User: The target is an antibiotic biosynthesis monooxygenase from Actinomycetota: MSLVVVAHIRAKEGQEAALEEALSALVLASHDEEGCIAYALHRNVEDPRDFSTVEQWASPEAIGAHFETDHLQAVLARAEELLDGAPDIRTYAAIPVGGEKGAL

The starting binder is a nanobody: QVQLQESGGGLVQAGGSLRLSCAASGSKLSHYVMGWYRQAPGKQRELVAVIFSVVTEYADSVKGRFTISRDNAKNTVYLQMDSLRPEDTAVYYCNAEDLVRGNPHYWGQGTQVTVSS

Where do they meet?

Reply: The binder's loops cover a largely hydrophobic target surface, with helical I63, F67, L76 and A79 beside a loop at G85 to P87 and a strand at I89 to T91. Acidic E61 and E68 flank it. Numbering is sequential along each chain, without an antibody scheme. All structures and outcomes here are computed, not measured.

User: The first trial is V100P in CDR3, where the valine packs against target I63 and F67. What happens?

Reply: Predicted affinity decreases sharply, and no reliable pose emerges. Proline restricts the backbone, which may not suit the loop in this sequence.

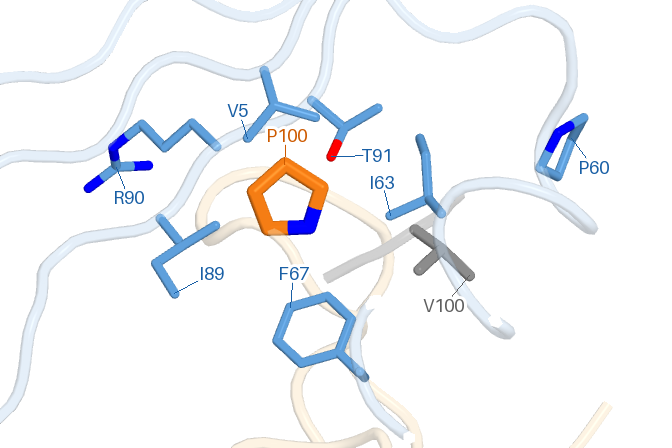
V100P overlaid on the earlier pose near target I63 and F67, with old side chains gray, new ones orange and target residues blue. Dashes in these pictures mark polar contacts in a single prediction; the text counts only contacts that most of the models share.

User: What about S30Q/L99I/R101Y? In CDR1, S30 hydrogen-bonds to target E68. In CDR3, L99 contacts F67 and I89 and bonds through its backbone to T91, while R101 forms a salt bridge with E61.

Reply: The set is predicted to be deleterious. Its pose is uncertain, and losing the charge pair is only one possible cause.

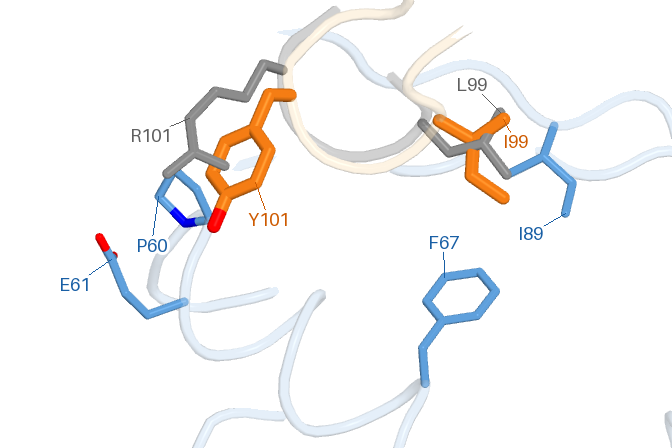
L99I and R101Y with target P60, E61, F67 and I89.

User: And F52Y/V54L/L99I? In CDR2, F52 rests on target F67, L76 and I89, and V54 grazes L76.

Reply: This underperforms in silico, with no dependable placement. A hydroxyl at 52 might sit poorly among hydrophobic neighbors, but the mutations cannot be separated.

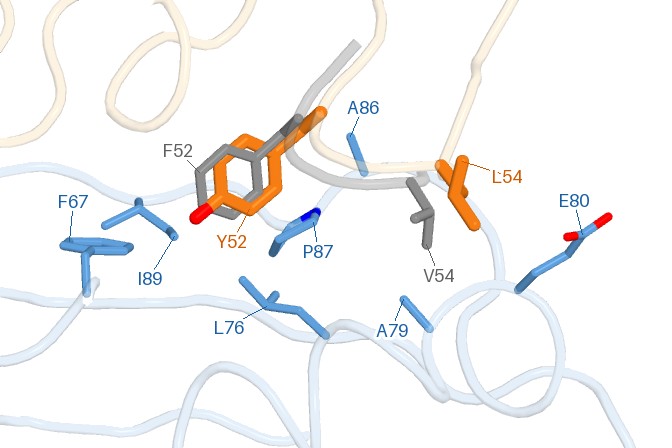
F52Y and V54L with target F67, L76 and I89.

User: Next is K28H/G102A/N103S. K28 brushes target E68 and G102 brushes T91. N103 hydrogen-bonds to the backbone of I89 and T91 and leans on R90.

Reply: It is predicted to be very damaging, and the pose is unresolved. Serine may be too short to replace asparagine's bonds to the strand.

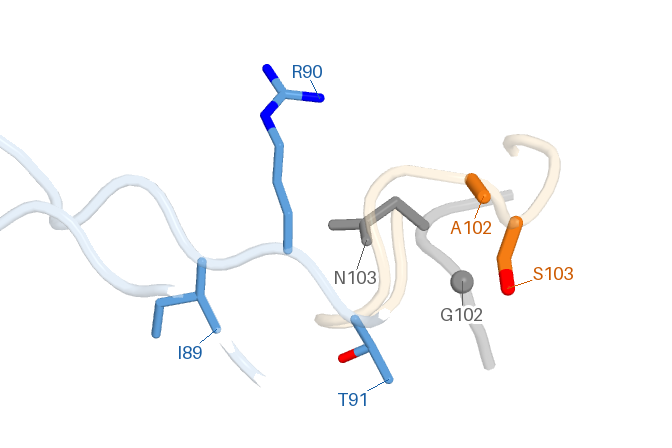
N103S and G102A overlaid on the earlier pose by target I89, R90 and T91.

User: Does G102V alone matter, given how lightly the glycine touches target T91?

Reply: Predicted affinity decreases steeply, with no credible pose. The loop may need glycine's flexibility or small size.

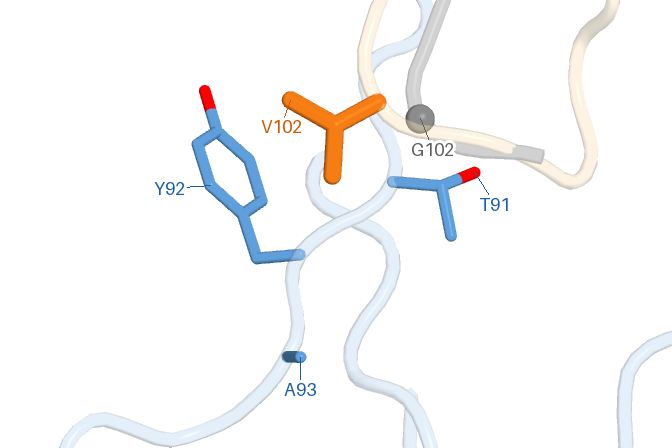
G102V with target T91, Y92 and A93.

User: How does E57D fare? This CDR2 glutamate lies on target G85 and A86, bonding to the A86 backbone.

Reply: It is predicted to be neutral. The shorter aspartate only skims both residues and loses the bond, suggesting that bond contributes little here.

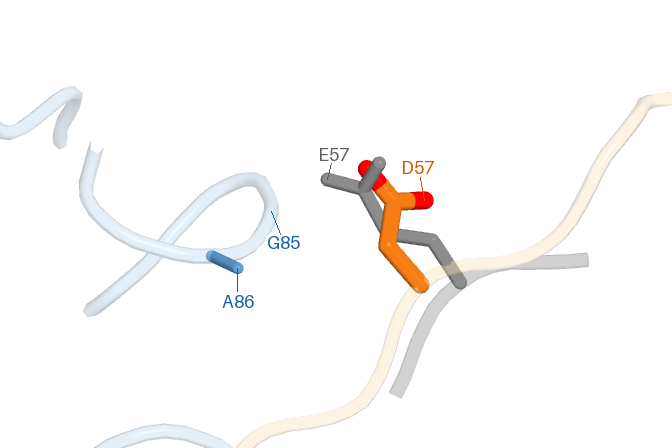
E57D with target G85 and A86.

User: Consider S30R/H31R/N103L. S30 bonds to target E68, H31 touches F67, and N103 holds the strand.

Reply: The trio badly underperforms in silico and has no settled pose. Leucine cannot make asparagine's side-chain bonds, and the arginines may crowd the helix.

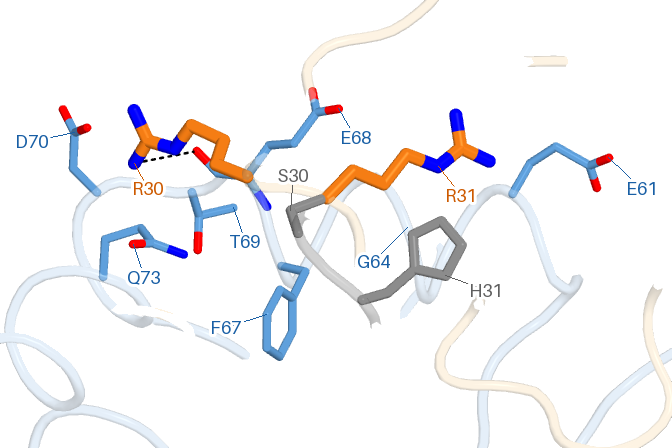
S30R and H31R with target E61, F67 and E68.

User: What of S53N/E57Y/N103Y? S53 sits against target L76, E57 against G85 and A86, and N103 along the strand.

Reply: These are predicted to be strongly deleterious together. No pose can be trusted, though replacing N103 is again a suspect.

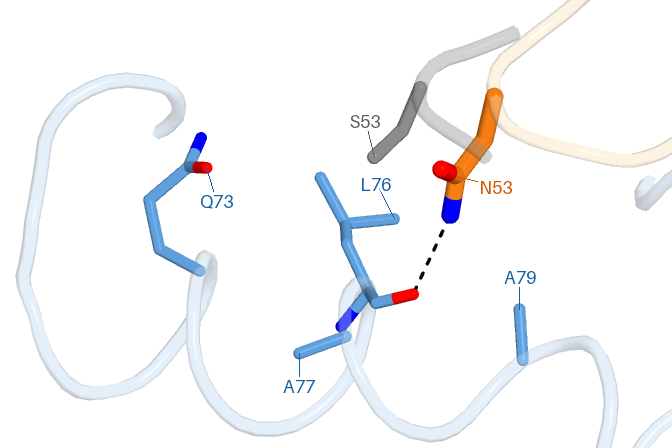
S53N with target Q73, L76 and A79.

User: And L99Y alone, replacing the leucine on target F67 and I89?

Reply: Predicted affinity decreases, leaving the placement unclear. Tyrosine may be too bulky or polar for this hydrophobic spot.

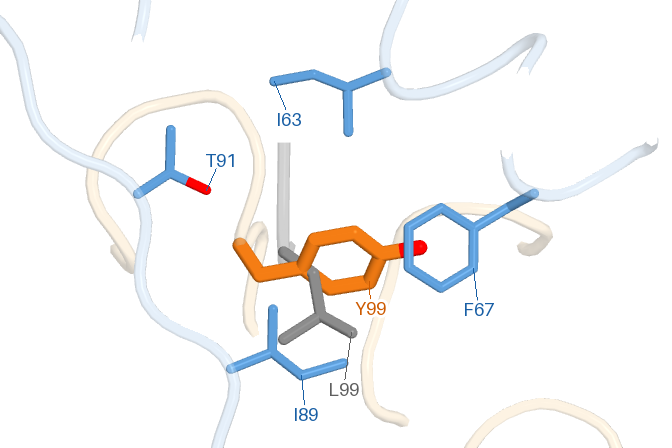
L99Y with target I63, F67 and I89.

User: F52Y/L99R/N103Y changes both of those residues touching target I89 and F67, plus the strand-binding asparagine. What follows?

Reply: It is predicted to be severely damaging, without a convincing pose. Burying arginine would probably be costly, although any of the three could contribute.

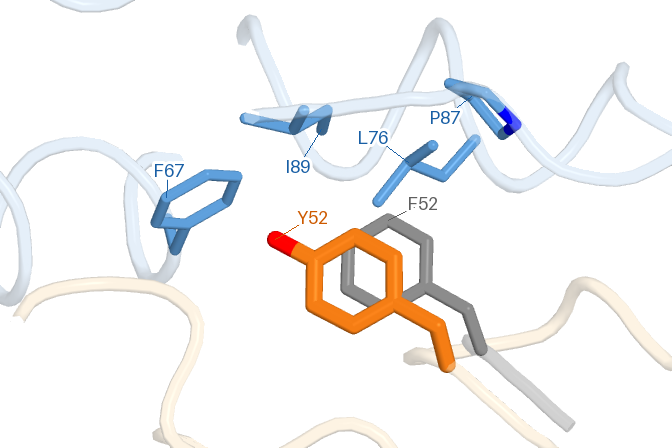
F52Y with target F67, L76 and I89.

User: How about S53L/V55M/N103W? S53 meets target L76, V55 in CDR2 meets A79 and A86, and N103 meets the strand.

Reply: Predicted affinity decreases greatly, and the pose is undetermined. Losing N103's bonds could mask whatever the CDR2 mutations do.

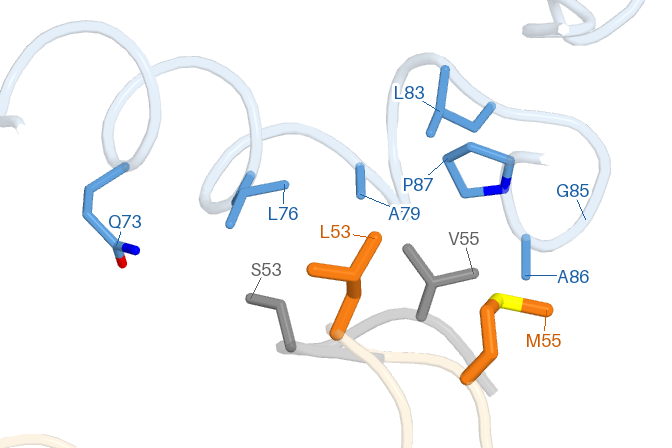
V55M and S53L with target L76, A79 and A86.

User: S53N/E57Y/N103L revisits the contacts with target L76, G85, A86 and the strand. What is the result?

Reply: It heavily underperforms in silico, also without a firm pose. Every variant lacking N103 has fared badly, which implicates it, though it is never changed alone.

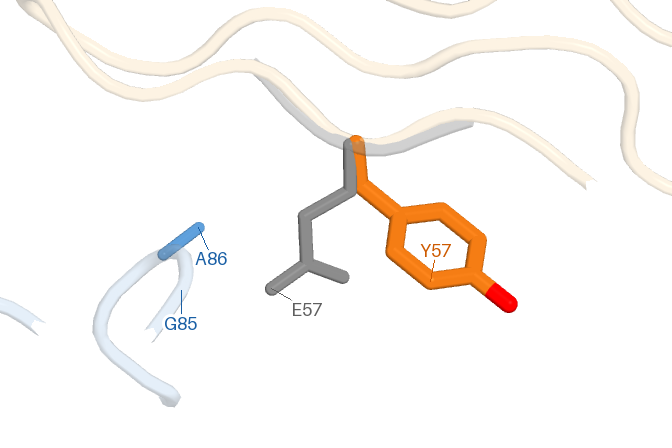
E57Y overlaid on the earlier pose by target G85 and A86.

User: What about K28I/V55L/R101Y? K28 grazes target E68, V55 covers A79 and A86, and R101 pairs with E61.

Reply: This is predicted to be tolerated, about level with the starting binder, still the best design so far. I28 has no stable contact, L55 adds target P87, and Y101 trades the salt bridge for packing on P60. Binder F52, E57 and N103 lose packing on L76, G85 and R90, respectively, so gains and losses may cancel.

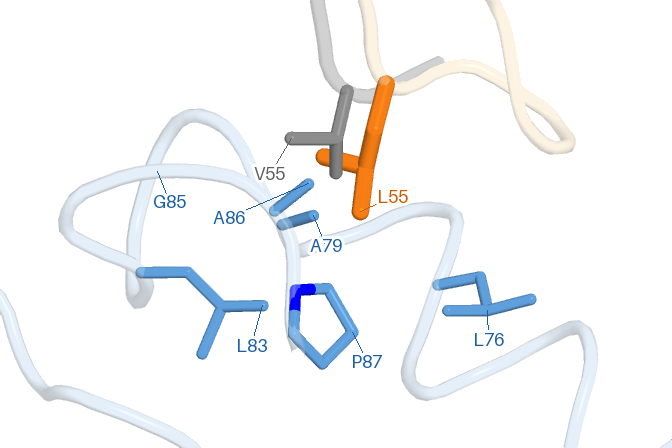
V55L with target A79, A86 and P87.

User: And H31Y/V54D/G102H? H31 contacts target F67, while V54 and G102 just reach L76 and T91.

Reply: The combination is predicted to be highly deleterious, with no reliable pose. Replacing G102 may hurt again, as may a charge near L76.

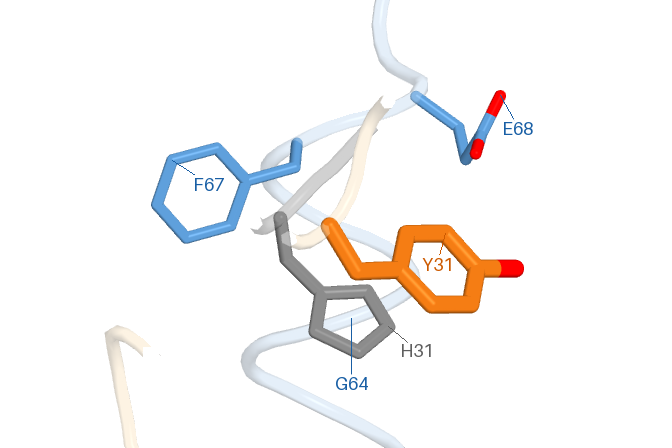
H31Y overlaid on the earlier pose by target G64, F67 and E68.

User: Now E57Y/L99I/V100P. E57 touches target G85 and A86, L99 touches F67 and I89, and V100 touches I63 and F67.

Reply: Predicted affinity increases greatly, making this the best design so far, and all three mutations carry forward. Y57 packs on G85 and A86 and bonds to the G85 backbone. I99 keeps leucine's contacts, and P100 adds P60. Binder H31, F52 and V55 lose contact with F67, I89 and A86, respectively.

Since V100P alone fares badly, its effect evidently depends on its companions. Perhaps isoleucine and proline together shape CDR3 to fit the helix.

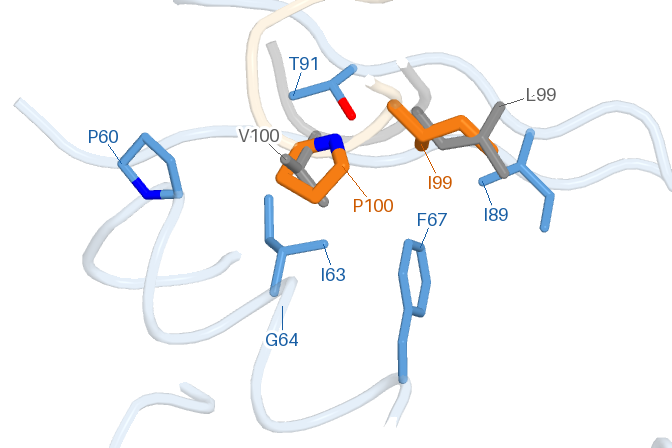
V100P and L99I with target P60, I63, F67 and I89.

User: From that design, what does V55P do? The valine now rests on target L76 and A79.

Reply: It is predicted to be very damaging, and the pose becomes uncertain. Proline may distort CDR2 here.

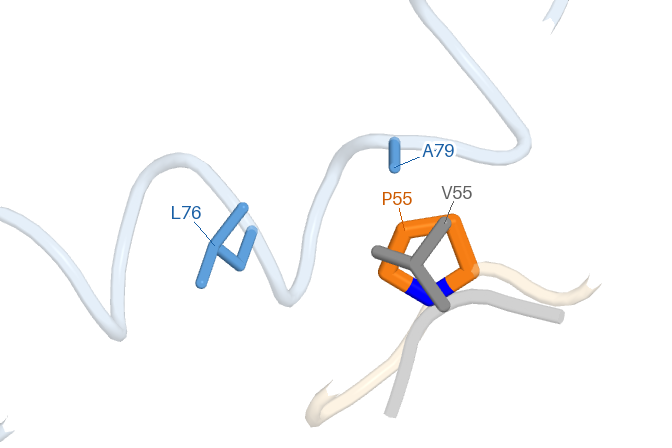
V55P overlaid on the earlier pose by target L76 and A79.

User: And R101Y alone? The arginine now packs on target P60 while pairing with E61.

Reply: Predicted affinity decreases sharply, with no dependable pose. The salt bridge may matter in this context, although the earlier tolerated combination also lacks it.

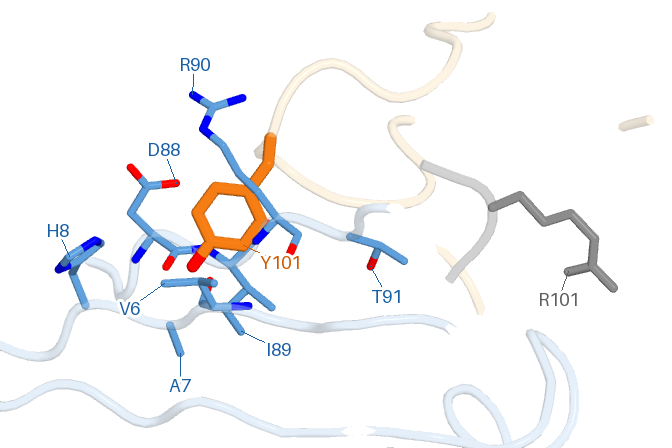
R101Y with target H8, D88, I89 and R90.

User: What about Y32L/V55W/R101Y? Y32 in CDR1 has no consistent target contact, V55 touches L76 and A79, and R101 touches P60 and E61.

Reply: The set is predicted to be beneficial and becomes the best design so far. W55 spreads over target L76, A79, L83, G85, A86 and P87 and bonds to the G85 backbone. Y101 packs on P60 and hydrogen-bonds to E61, while L32 stays off the target.

Binder K28 gains a salt bridge with E68, and H31 gains G64 and F67. Binder F52 loses L76, S53 its bond to Q73, and Y57 its packing on G85. Tryptophan's broad coverage plausibly offsets R101Y, but Y32L could help indirectly.

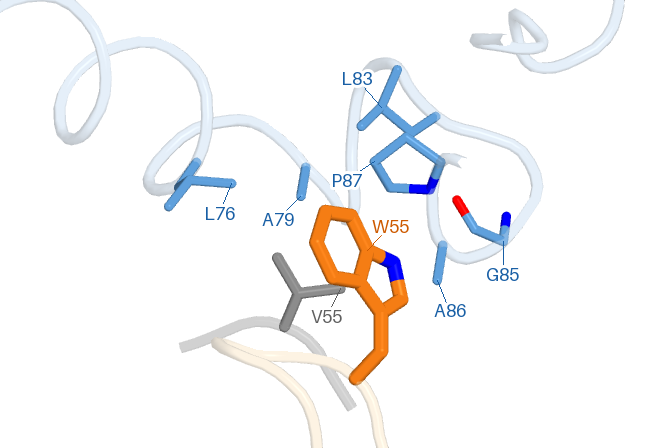
V55W with target L76, A79, L83, G85, A86 and P87.

User: With those kept, how does S30M do? The serine hydrogen-bonds to target E68.

Reply: It outperforms the best design so far in silico and is kept. Methionine gives up the bond but packs against E68 and Q73, probably using its flexible length to cover more of the surface.

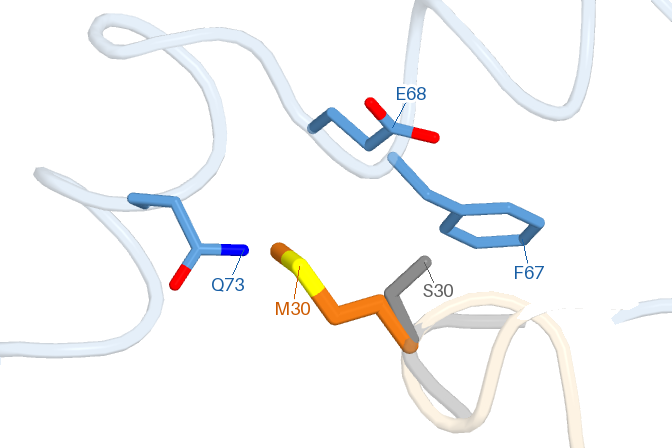
S30M with target F67, E68 and Q73.

User: Which design is best overall?

Reply: The one carrying S30M/Y32L/V55W/E57Y/L99I/V100P/R101Y, which has a confidently modelled interface and far higher predicted affinity than the start: QVQLQESGGGLVQAGGSLRLSCAASGSKLMHLVMGWYRQAPGKQRELVAVIFSVWTYYADSVKGRFTISRDNAKNTVYLQMDSLRPEDTAVYYCNAEDIPYGNPHYWGQGTQVTVSS

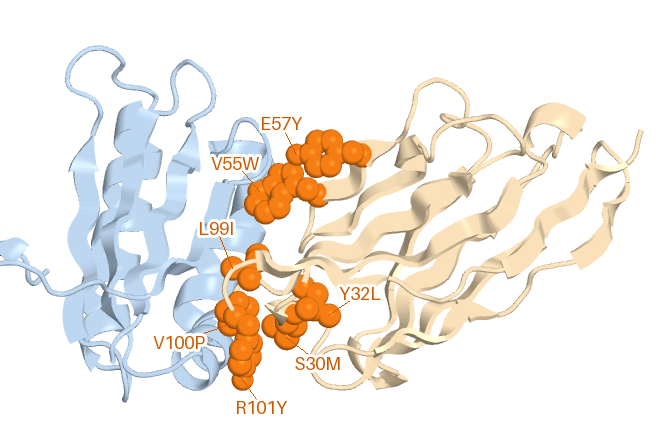
The final complex, with the target pale blue, the binder pale orange and side chains differing from the start as orange spheres.

User: What does this target want from a binder?

Reply: The predictions favor hydrophobic coverage edged by polar contacts. In CDR3, I99 and P100 cover target P60, I63, F67 and I89, while G102 stays small and N103 bonds to the strand backbone. In CDR2, F52 meets I89, a large aromatic at 55 spans the patch from L76 to P87, and Y57 bonds to the A86 backbone. At the edges, binder K28 and H31 offer polar partners to E68, M30 packs beside them, and Y101 bonds to E61.

They disfavor proline at 55, tyrosine at 99 and valine at 102, and, less certainly, replacing F52 or N103. V100P and R101Y are best avoided on their own, since each is favored only in combination.